Designing a minibinder against dihydroneopterin aldolase

The target was dihydroneopterin aldolase from Alphaproteobacteria.

Target sequence: MRLDNVIENALASASGEDVFIYRLEGVKLDVEIGIHDYERGVKQRVLIDVITLVSKQWCGSDDIGTVVDYDYILHGIKALETRQFDLQETLCGTVLDIALEPAVVSAAQVTTRKVDAYADAAAVGLTRFRRKV

Starting binder sequence: GIHTNTKTLSTGENVEIEWDLRADEYTPSLDLDLKISIDGEVQYSREFELVNLGKDYTEENYKEAMKWAKKFVKAILKEMEKEAKKELKAAQ

Backbone model:
């Protein structure tokens, strides 16, 4: 039994209202991150996945005014390239703050992955979930 | 306090979900700690953040978080039963 899929489906169904699940996957961010001396002043590639749970606004018509614009997440993430972070936890939390800014977004999940941290590993990453209550 | 929900799936597997909703000491958030065991073996453990954006923790926020956590745990058990039924059907 794949519990990650079970949890994801349960998060959607526990919302209490109809929601859309939006996915923005593989956002490339080159950012200064890490606490080691060799990481200072050097940008590292981080891949970012964002899932949002959004209150259903669509009325069945093909009209841009009836759906949520997710460009703000991408623009917000790319704006972080000028900052320095010590910890992935802080970067991940900052992306969560961005994703949760609109009132219609009830929850978000963010995964960050440092893809060049170790020769013997594809990535070092973390996943955080936040829900408004 | 710690809560426990249990279910025996159609496959005969015994599921236990232990969960605890805790106030965070340093931020205006609550943490839901959740652990799923199947036949006495822990299979999943994760923390979920529930936030009251920009506002201090209140008794009302705790009640809303508890209400959602109960719905979420029930939804987990329902989804697990759906997967158990798929497994039984696939074995036929």
């Amino acid at each position: 039994m794949r519990l990650d899929n079970v949890i994801e489906n349960a998060l959607a169904s526990a919302s209490g209202e109809d929601v859309f699940i939006y996915r923005l996957e593989g956002v490339k961010l080159d950012v200064e991150i890490g606490i080691h001396d060799y990481e200072r002043g050097v940008k590292q590639r981080v891949l970012i996945d964002v899932i949002t749970l959004v209150s259903k606004q669509w009325c069945g018509s093909d009209d841009i005014g009836t759906v949520v614009d997710y460009d703000y997440i991408l623009h917000g993430i790319k704006a972080l390239e000028t900052r320095q972070f010590d910890l992935q936890e802080t970067l991940c939390g900052t992306v969560l703050d961005i994703a949760l800014e609109p009132a219609v977004v009830s929850a978000a999940q963010v995964t960050t992955r440092k893809v060049d941290a170790y020769a013997d590993a594809a990535a070092v990453g973390l996943t955080r979930f936040r829900r408004k209550v | 306090g710690i809560h426990t929900n249990t279910k025996t799936l159609s496959t005969g597997e015994n599921v236990e979900i232990e969960w605890d909703l805790r106030a965070d000491e340093y931020t205006p958030s609550l943490d839901l700690d959740l652990k799923i065991s199947i036949d006495g073996e822990v299979q999943y453990s994760r923390e979920f953040e529930l936030v009251n954006l920009g506002k201090d923790y209140t008794e009302e926020n705790y009640k809303e978080a508890m209400k959602w956590a109960k719905k979420f745990v029930k939804a987990i058990l329902k989804e697990m039963e759906k997967e158990a039924k798929k497994e039984l059907k696939a074995a036929q």

Binding was never measured, and every structure and outcome described here is a computed prediction.

The first variant combined R46Q and F48Y in the binder's fourth strand with E64D in its helix, and it ranked better than the starting design. Q46 hydrogen-bonded to the backbone of target T127, whereas R46 had bonded to target Q109. Y48 kept the phenylalanine's packing against target L11 and F129 but lost I7. E64 had made no steady contact, while the shorter D64 formed a salt bridge with target R131. That charge pair was a plausible source of the gain, although no mutation was tested alone. All three were carried forward in the new incumbent, the best design so far.

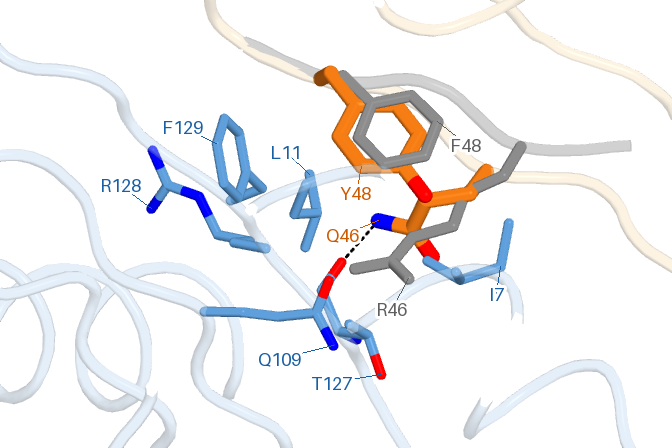
Binder mutations F48Y and R46Q near target I7, L11, Q109, T127, R128 and F129, with old side chains gray, new ones orange and target residues blue. Each close-up shows one of several predicted models, with close polar atoms joined by dashes; the text counts only contacts that most of the models share.

With Y48I in the strand and K71F and M80F in the helix, predicted affinity was lower. I48 still touched target F129 but no longer reached L11. F71 lay against target A14 as the lysine had, and F80 kept the methionine's contacts with target M1 and V6 while losing L3. The salt bridge from binder D64 also disappeared. The added rings thus found no new partners, and the incumbent stayed.

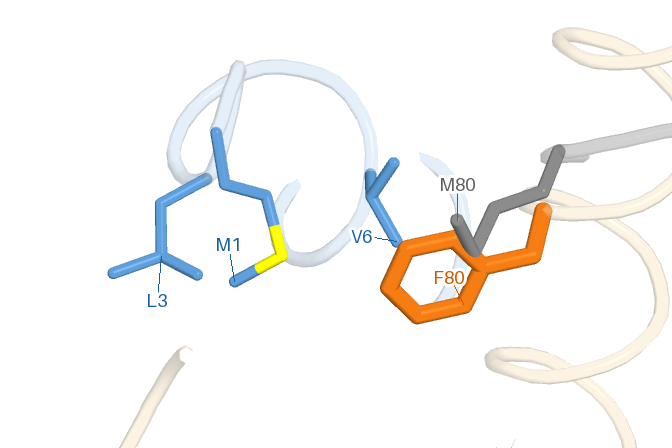
Binder mutation M80F with target M1, L3 and V6.

The helix mutations N61Y, A65E and F72E together ranked far worse. The model could not place this binder with confidence, so only the old contacts offered clues. N61 and A65 had merely grazed the target, but F72 had covered target I7, A10, L11 and A14. A charged carboxylate is costly to bury against such a nonpolar helix face, which made F72E the likeliest cause.

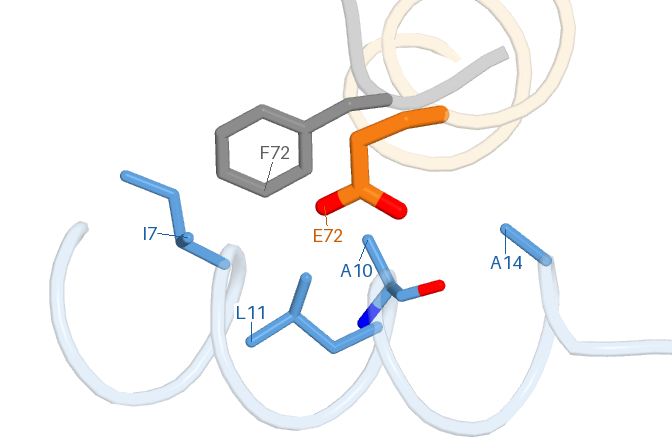
Binder mutation F72E with target I7, A10, L11 and A14.

Y44F, a single mutation in the fourth strand, was predicted to boost binding. Both rings packed against target I7, and the only contact change was that binder Q46 stopped packing on target T127. The contacts therefore did not explain the gain, though removing a hydroxyl beside a hydrophobic residue may have made the ring easier to bury. This variant became the incumbent.

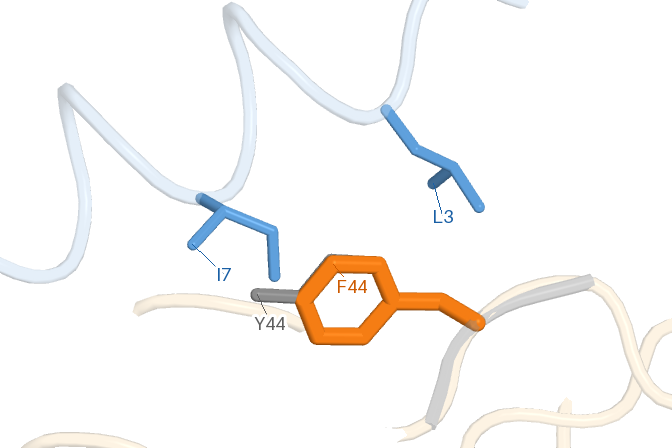
Binder mutation Y44F with target L3 and I7.

Next door, Q43V left predicted binding essentially unchanged. The glutamine had only brushed target L3, and the valine packed against it, but binder M80 lost its own contact with L3. One hydrophobic contact seemed to have replaced another, and Q43 was retained.

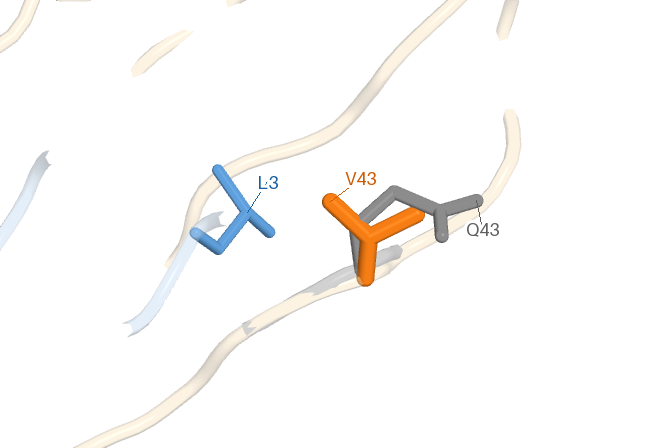
Binder mutation Q43V with target L3.

A variant carrying F44I in the strand and A75L and I76L in the helix was predicted to bind much more weakly. I44 reached target L3 as well as I7, and L76 added target V6 to its contacts with I7 and A10. Position 75 moved from target A10 to S13 and A14. The wider contacts did not account for the decline. Possibly the larger L75 disturbed the close approach of the helices, or I44 filled its space less well than a ring.

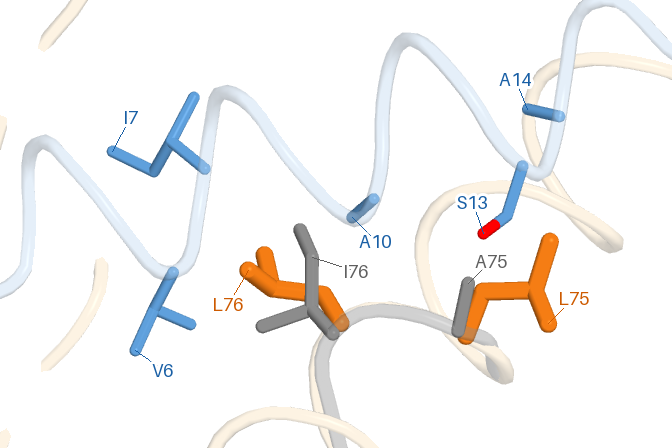
Binder mutations I76L and A75L with target V6, I7, A10, S13 and A14.

Predicted binding was also greatly reduced by F44G, Y48F and L50F, all in the fourth strand. G44, with no side chain, lost the packing against target I7. F48 touched target I7, L11 and F129, as in the starting design. F50 packed against target R131 and V133, but the hydrogen bond from position 50 to R131 was gone. Glycine could have left a cavity and is also a poor strand former, so F44G was a reasonable suspect.

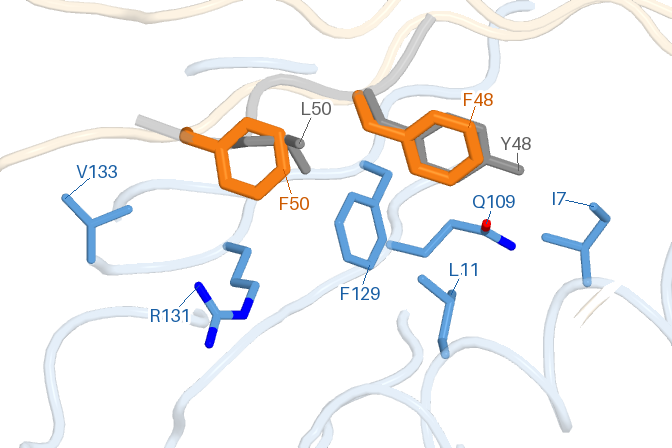
Binder mutations Y48F and L50F with target I7, L11, Q109, F129, R131 and V133.

The combination of N61D, F72E and E79N in the helix ranked far below the incumbent and gave no reliable model of the complex. Besides replacing the ring that lay on target A10, L11 and A14, it shortened E79, which had rested against target V6 and N9. Both variants containing F72E had now fared alike, supporting the inference that this patch needed a nonpolar partner, although both also altered binder N61.

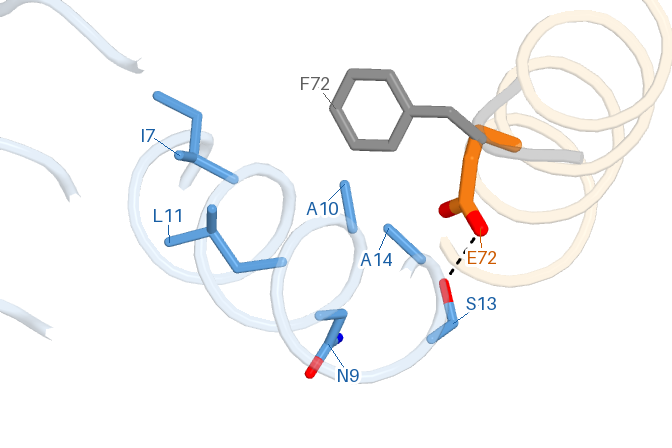
Binder mutation F72E with target I7, N9, A10, L11, S13 and A14.

Introducing aspartates through L50D, E79D and E83D was predicted to diminish binding sharply, and the binding arrangement was again uncertain. L50 had hydrogen-bonded through its backbone to target R131, and aspartate tends to destabilize strands. In the helix, E79 had packed against target V6 and N9, and E83 against M1. Aspartate keeps their charge but offers less carbon chain for packing and favors helices less. Any of these effects could have contributed.

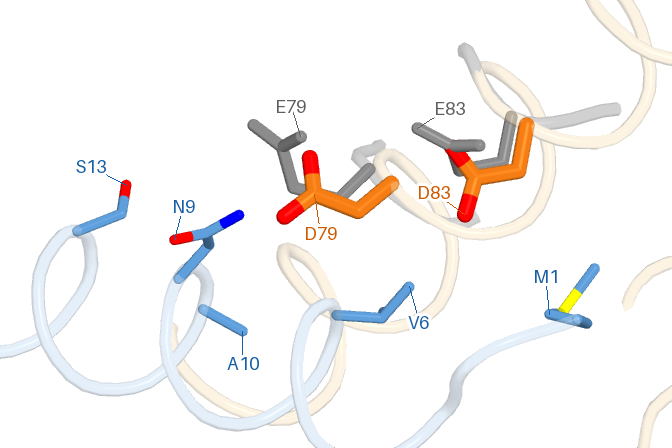
Binder mutations E79D and E83D with target M1, V6, N9, A10 and S13.

For E49Y in the strand with E79L and E83M in the helix, predicted affinity was much lower, with no trustworthy placement on the target. In the incumbent, E49 formed salt bridges with target R128 and R130, while its backbone paired with target F129 and R131. Tyrosine could not supply that negative charge. This loss may have mattered most, but the hydrophobic replacements at 79 and 83 could not be judged separately.

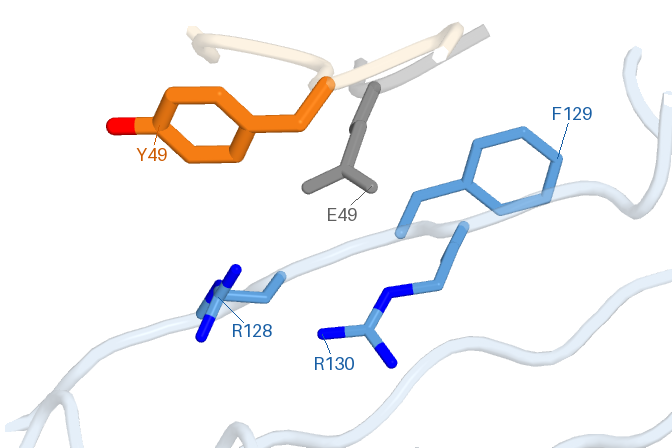
Binder mutation E49Y with target R128, F129 and R130.

The strand mutations E47D, E49N and N52I ranked far worse as a set. D47, like the glutamate before it, hardly touched target F129, and I52 gained only a glancing contact with target V133. N49 preserved the backbone pairing and hydrogen-bonded to target R130, but the salt bridges were lost, as was the packing of binder Y48 on target L11. A neutral amide appeared to be a poor substitute for an acid beside the arginines.

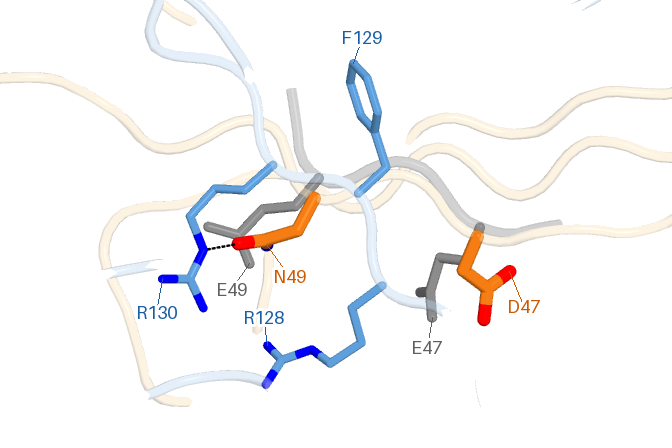
Binder mutations E49N and E47D with target R128, F129 and R130.

Y48N in the strand, with K71F and E87D in the helix, was predicted to bind far more weakly. N48 made no steady contact where tyrosine had spanned target L11 and F129. F71 again lay on target A14, and D87 lost the glutamate's faint contact with target M1. Binder E49 also lost its backbone bond to F129. Together with Y48I, this suggested that position 48 needed a large ring, though K71F accompanied both mutations and might have shared the blame.

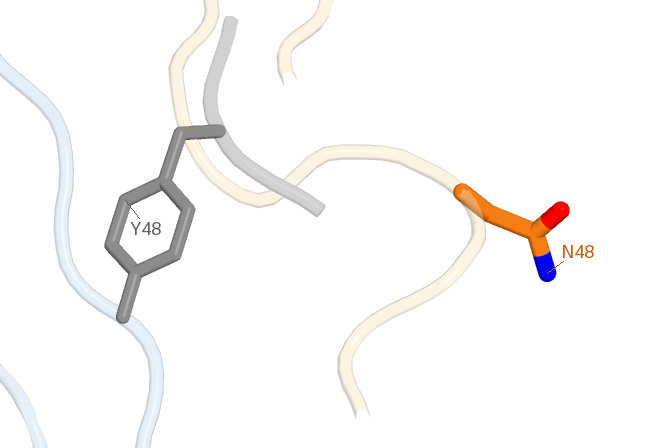
Binder mutation Y48N, with the old binder overlaid on the new pose and no target residue near enough to draw.

Predicted binding was improved by E47A and N52Q in the strand together with N61Q in the helix. A47 remained only marginally in touch with target F129, and Q61 gave up a slight contact with target V133. Q52 packed against target R130, which the shorter asparagine had not steadily reached. That extra reach may have helped, but its effect was not isolated. All three mutations passed into the new incumbent.

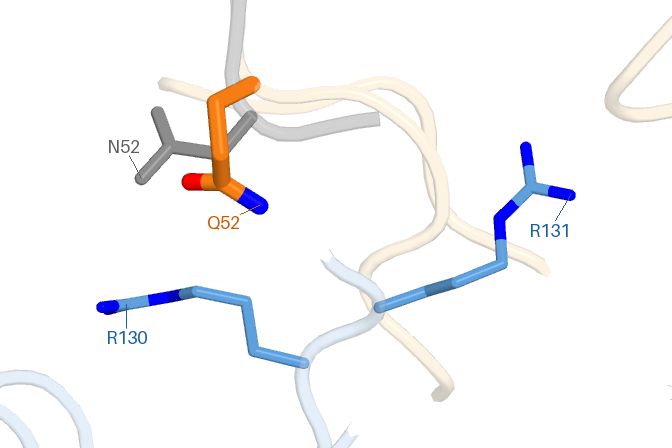
Binder mutation N52Q with target R130 and R131.

The single helix mutation I76T ranked about level with the incumbent. Isoleucine had packed against target I7 and A10, whereas the smaller, more polar threonine only skimmed V6, I7 and A10. Elsewhere, binder L9 gained a contact with target M1. Close packing at position 76 was apparently dispensable here, but with no gain, I76 was kept.

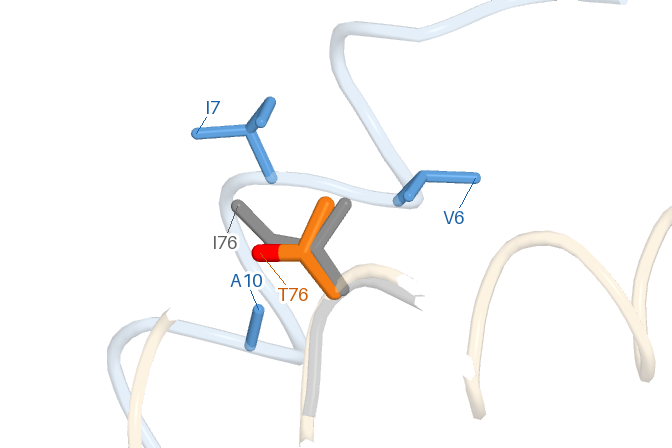
Binder mutation I76T with target V6, I7 and A10.

A variant with I36L in the third strand, E49D in the fourth and E83P in the helix had lower predicted affinity. L36 lost a marginal contact with target I7. D49 kept the backbone pairing and the salt bridge to target R130, but not the one to R128, suggesting that length mattered as well as charge. P83 still packed against target M1, although proline may have strained the helix.

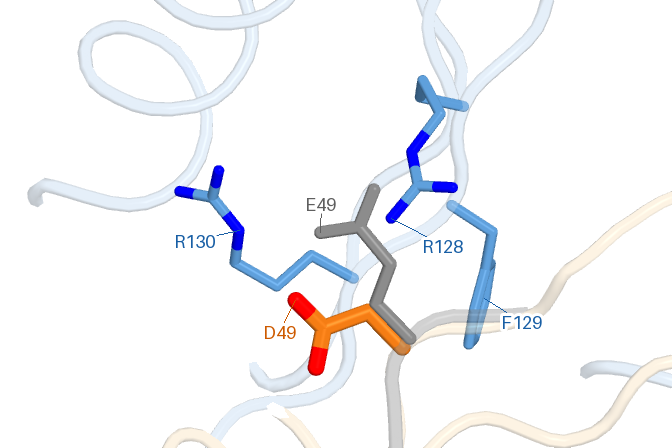
Binder mutation E49D with target R128, F129 and R130.

Together, F44L and E49W in the strand and A84I in the helix were predicted to diminish binding greatly. L44 kept the contact with target I7, and I84 packed against target M1, which alanine had only grazed. W49 lay against target R128 but lost the salt bridges and the backbone bond to target R131. Binder Q52 also came away from target R130. The added nonpolar bulk probably could not make up for the lost polar interactions, and the incumbent stood.

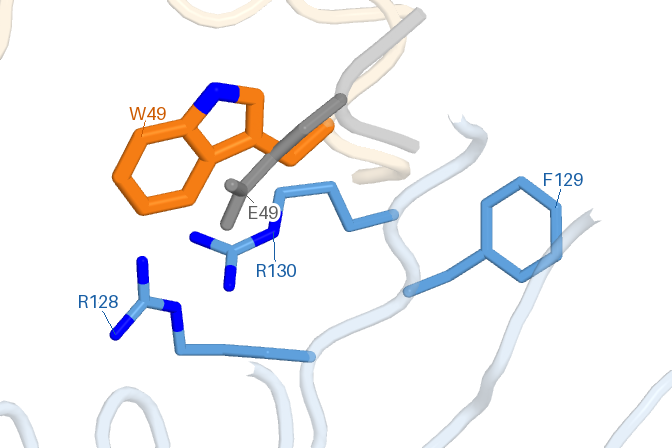
Binder mutation E49W with target R128, F129 and R130.

The best design carried Y44F, R46Q, E47A, F48Y, N52Q, N61Q and E64D. It ranked far better than the start, and its interface was predicted with confidence.

Final binder sequence: GIHTNTKTLSTGENVEIEWDLRADEYTPSLDLDLKISIDGEVQFSQAYELVQLGKDYTEEQYKDAMKWAKKFVKAILKEMEKEAKKELKAAQ

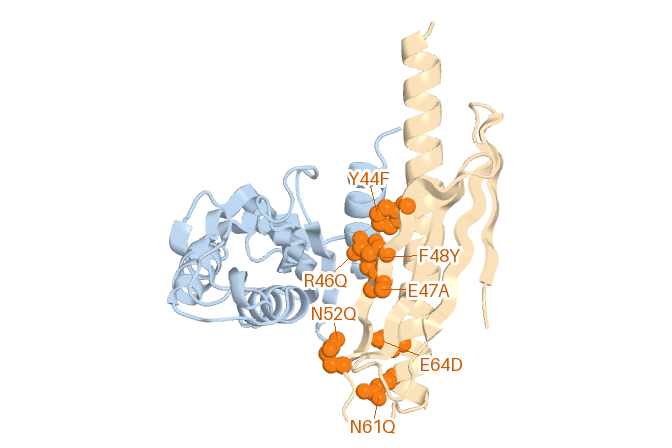
The final complex, with the target pale blue, the binder pale orange and side chains that differ from the start shown as orange spheres.

The predictions favored a binder that paired a strand with the target's terminal strand and met its arginines with acids. Glutamate suited binder position 49, where it bridged target R128 and R130. Every variant replacing it ranked worse, and the decline was smallest in the one that kept the charge. D64 paired with target R131, while Q46 bonded to target Q109 and Q52 packed on R130.

On the target's first helix and nearby F129, the predictions favored aromatic cover: binder F44 on I7, Y48 on L11 and F129, W68 on L11, A14 and F129, and F72 on A10, L11 and A14. Only Y44F was shown to help on its own, and W68 was never varied. Small A75 sat against target A10, and the long side chains of binder E79, M80 and E83 covered the start of the target helix. Binder positions 43 and 76 each tolerated a substitution.

The changes to avoid, judged from variants with several mutations, were a charge at binder position 72, a neutral residue at 49, loss of the ring at 44 or 48, and probably extra bulk at 75. Additional hydrophobic contacts did not by themselves ensure tighter predicted binding.